Nanobody substitutions against an EthD domain-containing protein

The target is an EthD domain-containing protein from Elsinoe australis.

Target sequence: MSDGKFSIQVLYPASAAPTFNMDYYINVHVKKATDAFKDAGILSCIVSQLDPSSGYCVSTMMIFESKEAVEKNMSGPVAEELRNDVPNFSSEEPISLAGGVVSML

Starting nanobody, numbered sequentially along the chain: QVQLQESGGGLVQAGGSLRLSCAASGRGFSKYVMGWFRQAPGKEREFVATVSSNGRRIVYADFVKGRFTLSRDNAKNMVYLQMNSLKPEDTAVYYCGAAPFPILPDSPKIYAYWGQGTQVTVSS

Modelled complex:
């Protein structure tokens, strides 16, 4: 069932696109996040390069098995390390969106 | 990496006001989401209010109903909670918390750093 699953979407503004380091992002930043979360309830992680005309250039969608799994992963020391890592690949801070998953087809 | 110390609690009569302060020391205060929570004896820690790192988004618990005002001063590393029209049910220890991300800011479980709390007692 998809009941109880929880999503986080991280969006980087289009203004970050000219210098966004996708290789670092995927191979260092996202890898660090998914390695830290793999035993704590992460189910999937999708990184998309967006058309900047949308207002954003990169999206990362994570699905967690529960809201509690998100809370555990966002309160640990890895979360602070990930926040502090952003300047190594992006000139802009991202926005973060969170919500319960209501359907997965 | 941030240490928090609350102040401004005390005894006040119903209908009165108090202003709570949270002083932050350490590095990176302006990067944290800051929140106030409260805990009465025998109860779980309850969300009161939270403010985004840049101060632009503030969320209040429903029970606040316009009685409390949250603000932050990033130049002074301070967070303030102005509490007006206080009721006996507001009696609790009030805690200041700092969270590294703005996800689920009304959940105490995302806050990485906490102060030791300040007692607020509202007499009838």
């Amino acid at each position: 069932m998809s009941d109880g699953k929880f999503s986080i979407q991280v969006l980087y503004p289009a203004s970050a696109a000219p210098t966004f380091n996708m290789d670092y992002y995927i191979n260092v930043h996202v890898k660090k996040a998914t390695d830290a979360f793999k035993d704590a309830g992460i189910l999937s992680c999708i990184v998309s390069q967006l058309d900047p005309s949308s207002g954003y250039c990169v999206s990362t969608m994570m699905i967690f098995e529960s809201k509690e799994a998100v809370e555990k992963n966002m309160s640990g020391p890895v979360a602070e390390e990930l926040r502090n890592d952003v300047p190594n690949f992006s000139s802009e801070e991202p926005i973060s969106l969170a919500g319960g998953v209501v359907s997965m087809l | 990496q941030v240490q928090l110390q609350e102040s401004g609690g005390g005894l006040v009569q119903a209908g009165g006001s108090l202003r709570l302060s949270c002083a932050a020391s350490g590095r990176g205060f302006s990067k944290y989401v800051m929140g106030w929570f409260r805990q009465a004896p025998g109860k779980e820690r309850e969300f009161v209010a939270t403010v985004s790192s840049n101060g632009r988004r503030i969320v209040y618990a429903d029970f606040v109903k316009g009685r409390f005002t949250l603000s932050r001063d990033n130049a002074k590393n301070m967070v303030y909670l102005q509490m007006n029209s206080l009721k006996p049910e507001d009696t609790a220890v009030y805690y200041c918390g700092a969270a590294p991300f703005p996800i689920l800011p009304d959940s105490p479980k995302i806050y990485a750093y906490w102060g030791q709390g300040t007692q607020v007692t509202v007499s009838s």

All structures and binding effects described here are computed, not measured.

Q: Should K31D, in the binder's CDR1, be avoided?

A: Yes, predicted binding drops sharply. The binder's K31 rests against R83 on a target helix, while the aspartate variant cannot be placed with confidence. An acid might seem a natural partner for arginine, but lysine's long side chain may matter more here.

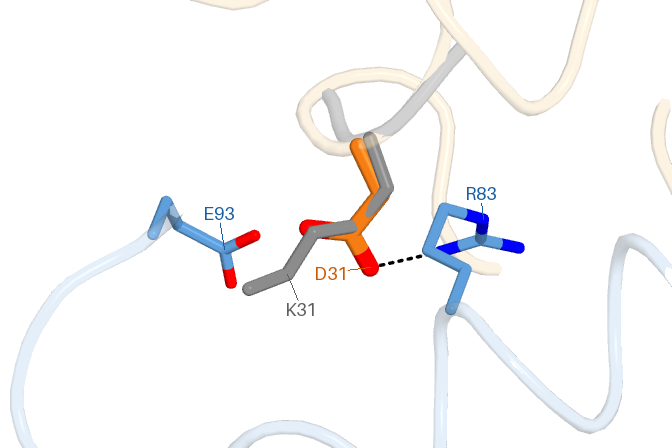
K31D near target R83 and E93, with the old side chain gray, the new one orange and target residues blue. Throughout, dashed lines are the polar contacts of just the one model drawn; a bond that most other predictions lack is treated as absent in the text.

Q: Is the I110L variant, altered in CDR3, a poorer binder than the working design?

A: Yes, it is predicted to be poorer. The binder's I110 packs against the target's helical E71, and leucine leaves the binding arrangement uncertain. The two side chains are equally large, so their different branching may be responsible. The starting sequence remains the working design.

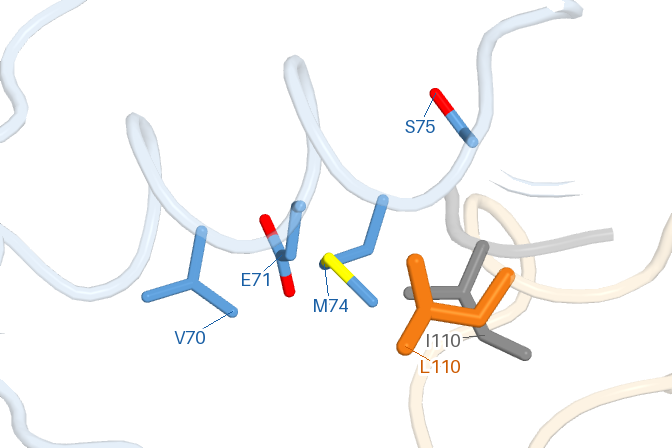
I110L beside target V70, E71, M74 and S75.

Q: Judge the F101V variant, in CDR3: does binding to the target drop?

A: No, it climbs in the prediction. Phenylalanine lies against the target's A79, L82 and R83. Valine touches the target's M74 instead, and the binder's I103 also gains contact with that methionine. A compact hydrophobic side chain may let the loop settle around M74. F101V enters the working design.

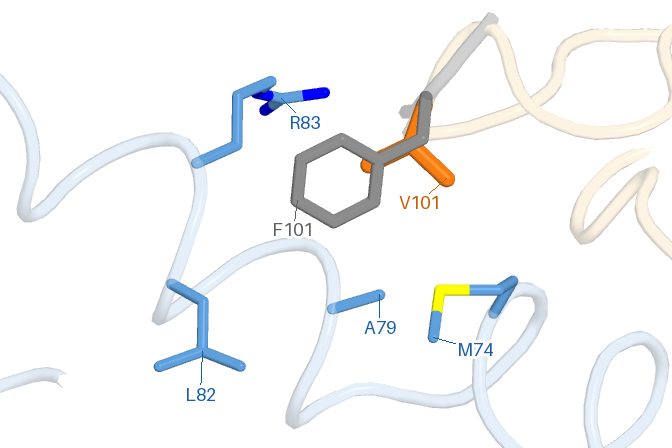
F101V with target M74, A79, L82 and R83.

Q: Does K31Q do anything to binding at all?

A: Yes, it greatly weakens predicted binding. Where the binder's lysine leans on the target's R83, glutamine hydrogen bonds to the target's E93 and packs against P94. These new contacts apparently do not make up for leaving R83 or losing the positive charge.

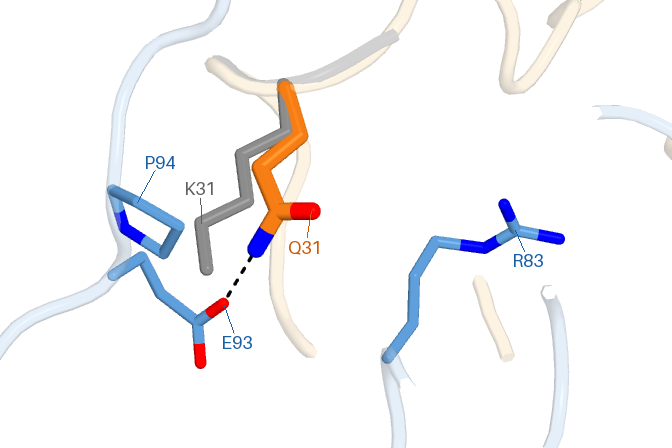
K31Q with target R83, E93 and P94, the old binder laid onto the new pose.

Q: Does K31G help or hurt?

A: It hurts badly, according to the model. Glycine makes a backbone hydrogen bond to the target's R83 but has no side chain to pack there. The binder's K109 also loses its backbone hydrogen bond to the target's S75. Aspartate, glutamine and glycine all lack lysine's reach and positive charge, and either could matter, so K31 stays.

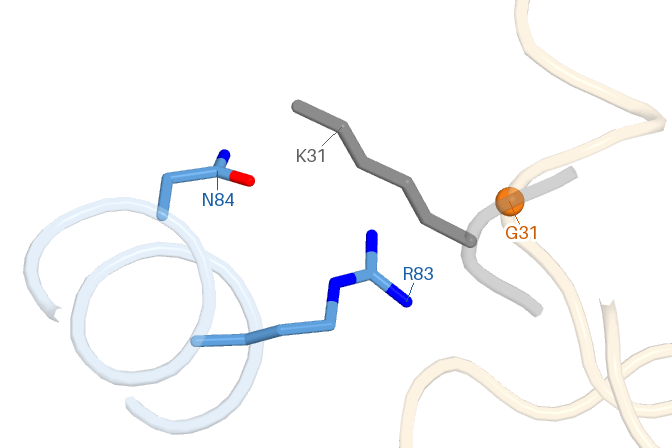
K31G next to target R83 and N84.

Q: Compared with the working design, does the P100F version, altered in CDR3, have improved binding?

A: Yes, predicted binding improves. Proline touches the target's E80 and makes a backbone hydrogen bond to R83. Phenylalanine spreads across the target's S75, G76, A79 and E80, where small residues plausibly leave room for a flat ring.

Elsewhere in the binder, K31 gains a backbone hydrogen bond to R83 and I110 reaches M74, while Y32 stops packing on E80 and Y113 loses its hydrogen bond to it. P100F joins F101V in the working design.

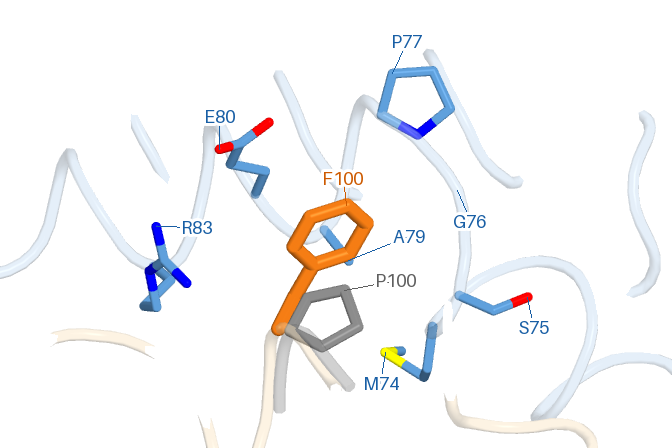
P100F with target S75, G76, A79, E80 and R83.

Q: Should L104G, in CDR3, be avoided?

A: Yes, computed binding falls steeply. The binder's leucine bridges F6 and A98 on the target's strands and K67 on a helix. With glycine, no reliable complex emerges, which suggests that this largely nonpolar packing helps anchor the loop.

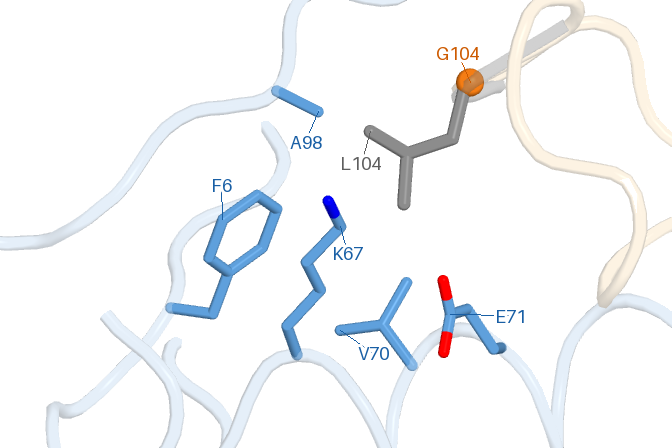
L104G with target F6, K67, V70, E71 and A98, the variant laid onto the earlier design's pose.

Q: Is the V101L variant a poorer binder than the working design?

A: Yes, the model makes it a poorer one. Leucine gives up valine's contact with the target's M74 and lies against A79 and R83, much as phenylalanine does. Both larger residues miss M74, supporting the idea that this position suits a small side chain.

The binder's L104 gains the target's V70, A112 gains S75, and K109 forms a salt bridge with E71. However, the binder's Y32 loses its hydrogen bond to E80, and I103 leaves S96. Valine is kept.

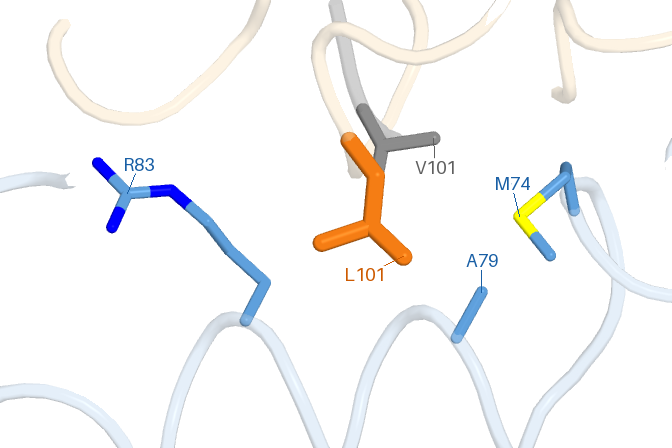
V101L with target M74, A79 and R83.

Q: Judge the S53Y variant, in CDR2: does binding drop?

A: Yes, predicted binding drops. Neither serine nor tyrosine makes lasting contact with the target, yet the binder's Y32 loses its hydrogen bond to the target's E80. The bulky ring may disturb the neighboring loops, though the contacts do not establish a cause.

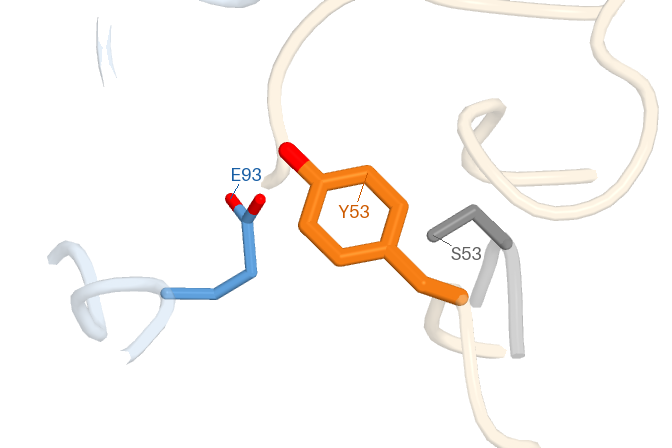
S53Y and target E93.

Q: Does S107Q, in CDR3, do anything to binding?

A: Yes, it is expected to weaken it severely. The binder's serine hydrogen bonds to the target's E71, whereas glutamine rests on K67 instead. Glutamine can also donate a hydrogen bond but is probably too long for this spacing. A new bond from the binder's S53 to the target's E93 does not rescue the variant.

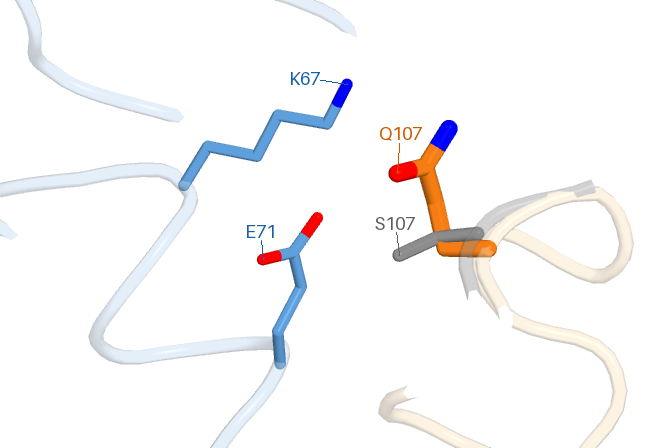
S107Q beside target K67 and E71.

Q: Does F100E help or hurt?

A: It hurts predicted binding greatly. The binder's ring covers the target's S75 and G76 along with A79 and E80, while the glutamate variant finds no dependable placement. Removing that broad surface and bringing a negative charge near E80 are both likely costs.

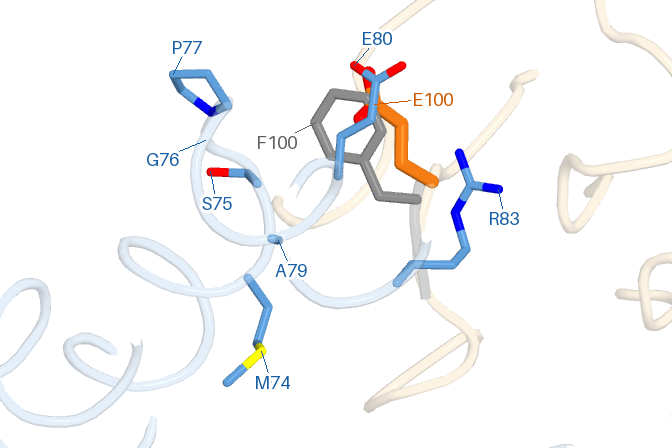
F100E with target S75, G76, A79, E80 and R83.

Q: Against the working design, does I103N, in CDR3, improve binding?

A: No, modelled binding declines markedly. The binder's isoleucine sits between the target's strand residues I8 and S96 and its helical M74. With asparagine, the model cannot settle on a complex. A polar amide is probably a poor match for the greasy side chains of I8 and M74.

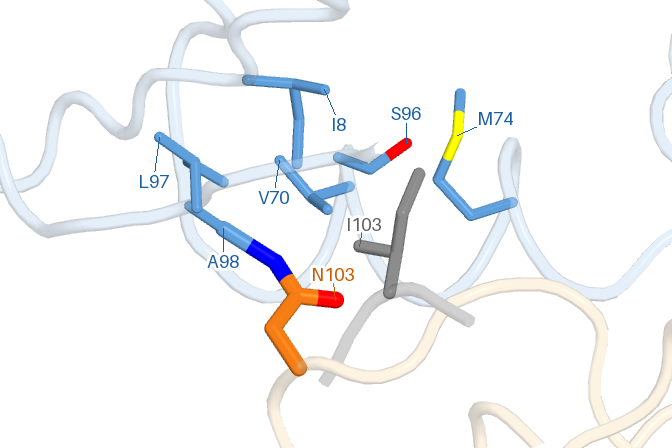
I103N with target I8, M74 and S96.

Q: Should L104F be avoided?

A: Yes, predicted binding drops a long way. Phenylalanine keeps leucine's contacts with the target's F6, K67 and A98 and adds V70 and E71. The binder's I103 also reaches A98, and Y113 regains its hydrogen bond to E80. These gains do not explain the decline. The ring may crowd a space that leucine fits and glycine leaves empty.

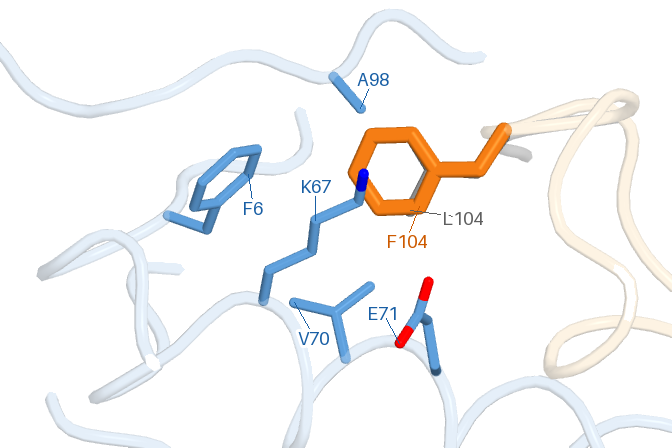
L104F among target F6, K67, V70, E71 and A98.

Q: Is the P102W variant, altered in CDR3, a poorer binder than the working design?

A: No, it is predicted to be a better one. The binder's proline has no persistent target contact, and tryptophan only grazes the target's S96. So little contact hardly explains the gain, which may instead involve the loop's shape. P102W is carried forward with P100F/F101V.

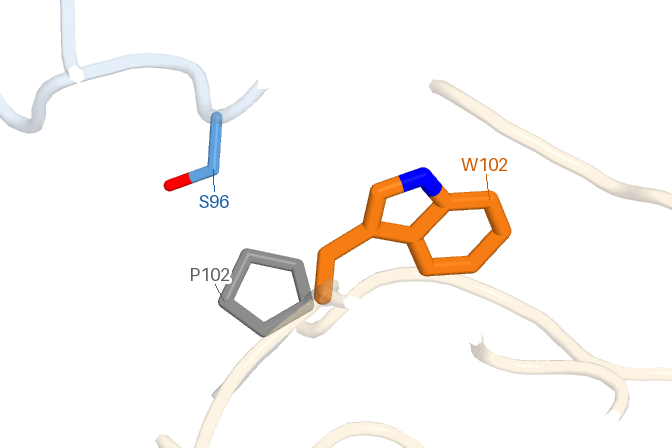
P102W near target S96.

Q: Judge the W102G variant: does binding drop?

A: Yes, it drops heavily in the model. The binder's tryptophan merely brushes the target's S96, yet glycine leaves the whole docking arrangement in doubt. Proline and tryptophan both restrict the backbone more than glycine does, so excess flexibility in CDR3 is a plausible cause.

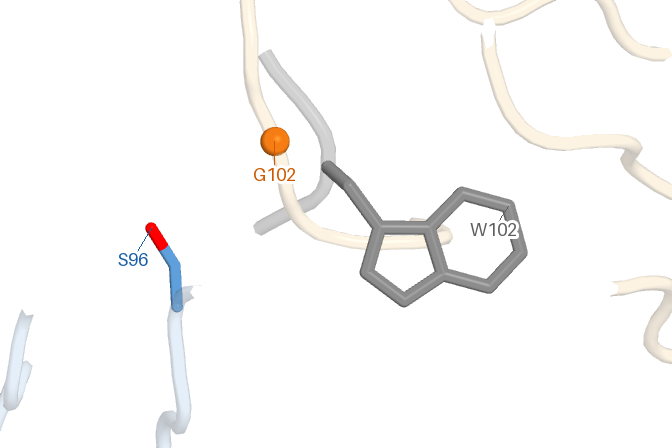
W102G near target S96, the variant laid onto the earlier design's pose.

Q: Does I110L do anything to binding now that the working design carries P100F/F101V/P102W?

A: Yes, it weakens predicted binding. The binder's isoleucine now packs on the target's M74, and leucine touches both M74 and E71. The extra contact does not account for the loss. Leucine fares worse in both backgrounds, hinting that isoleucine's branch close to the backbone suits this position.

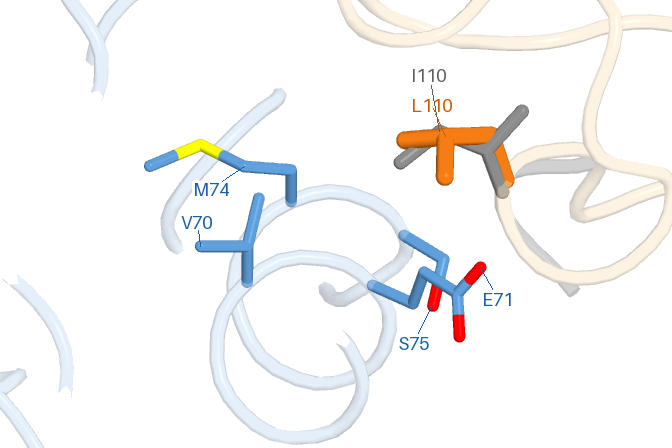
I110L in the updated design, with target V70, E71, M74 and S75.

Q: Does L104G help or hurt in this newer background?

A: It hurts, again by a wide predicted margin. The binder's leucine packs on the target's F6 and K67, while glycine holds no stable contact. The binder's Y32 also loses its hydrogen bond to the target's E80. The accumulated substitutions apparently cannot replace this leucine's packing.

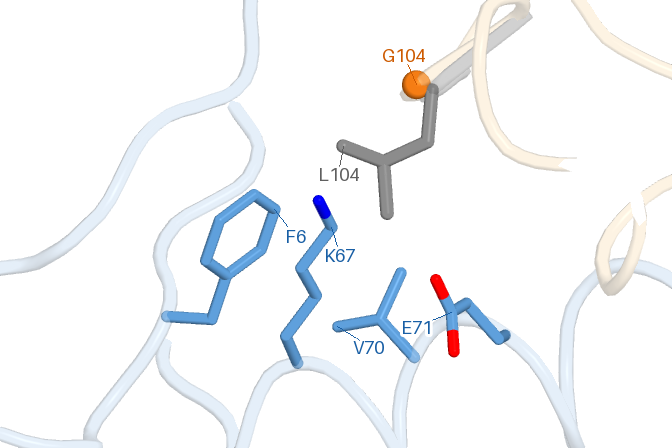
L104G in the updated design, with target F6, K67, V70 and E71.

Q: Compared with the working design, does the F100Y version have improved binding?

A: No, predicted binding is on a par. Tyrosine covers the same target residues as phenylalanine: S75, G76, A79 and E80. It adds a backbone hydrogen bond to the target's R83, while the binder's Y32 loses its bond to E80. The shared ring seems to be what counts, and phenylalanine stays.

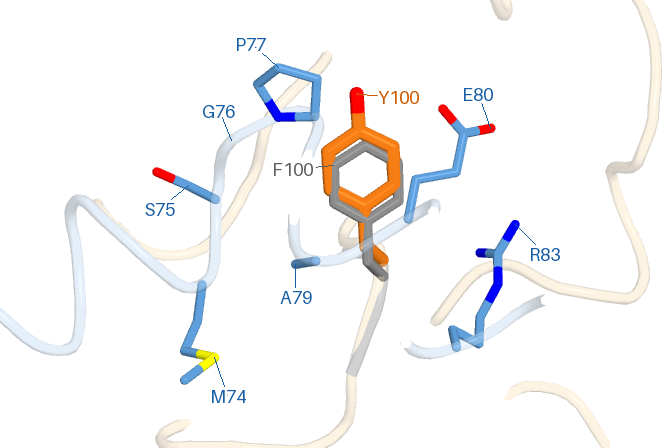
F100Y with target S75, G76, A79, E80 and R83.

Q: Should S107W be avoided?

A: Yes, computed binding falls sharply. Tryptophan packs against the target's F6, K67 and E71 but gives up serine's hydrogen bond to E71. Like glutamine, it is larger and lacks that bond, suggesting that a short hydroxyl side chain serves the binder better than added surface.

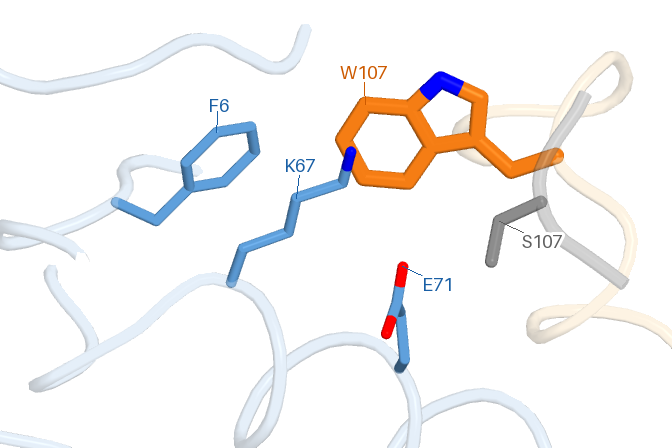
S107W with target F6, K67 and E71.

The best design overall carries P100F/F101V/P102W. It is predicted to bind far better than the starting nanobody, with a confidently modelled interface.

Final sequence: QVQLQESGGGLVQAGGSLRLSCAASGRGFSKYVMGWFRQAPGKEREFVATVSSNGRRIVYADFVKGRFTLSRDNAKNMVYLQMNSLKPEDTAVYYCGAAFVWILPDSPKIYAYWGQGTQVTVSS

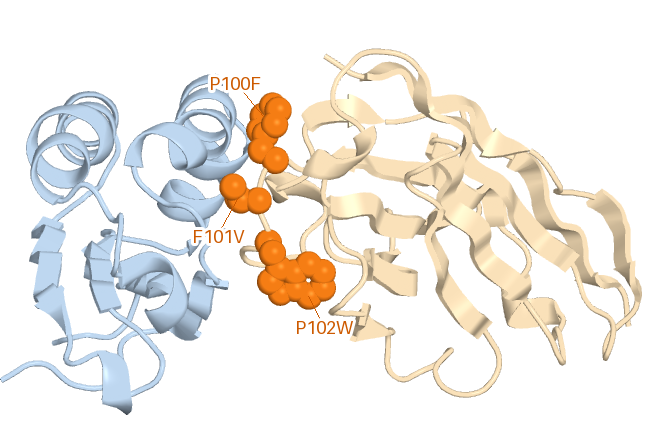
The final complex, with the target pale blue, the binder pale orange and side chains that differ from the start as orange spheres.

Q: What does this target want from a binder?

A: The predictions favor a CDR3 with closely fitted hydrophobic side chains. Binder position 100 takes an aromatic ring, phenylalanine or tyrosine, over the target's S75, G76, A79 and E80. The binder's compact V101 joins I103 and I110 around the target's M74, with I103 also reaching I8 and S96. The binder's L104 fits against the target's F6 and K67. Tryptophan is preferred at binder position 102, although direct contact does not explain why.

Around this core, the favored design keeps the binder's S107 hydrogen bonded to the target's E71 and its K31 against R83. The binder's K109 also packs on E71 and its Y32 bonds to E80, though neither is tested by substitution.

The predictions disfavor glycine at binder positions 31, 102 and 104, aspartate or glutamine at 31, glutamate at 100, asparagine at 103 and leucine at 110. They also disfavor the bulkier replacements tried at 53, 101, 104 and 107, even where these add contacts.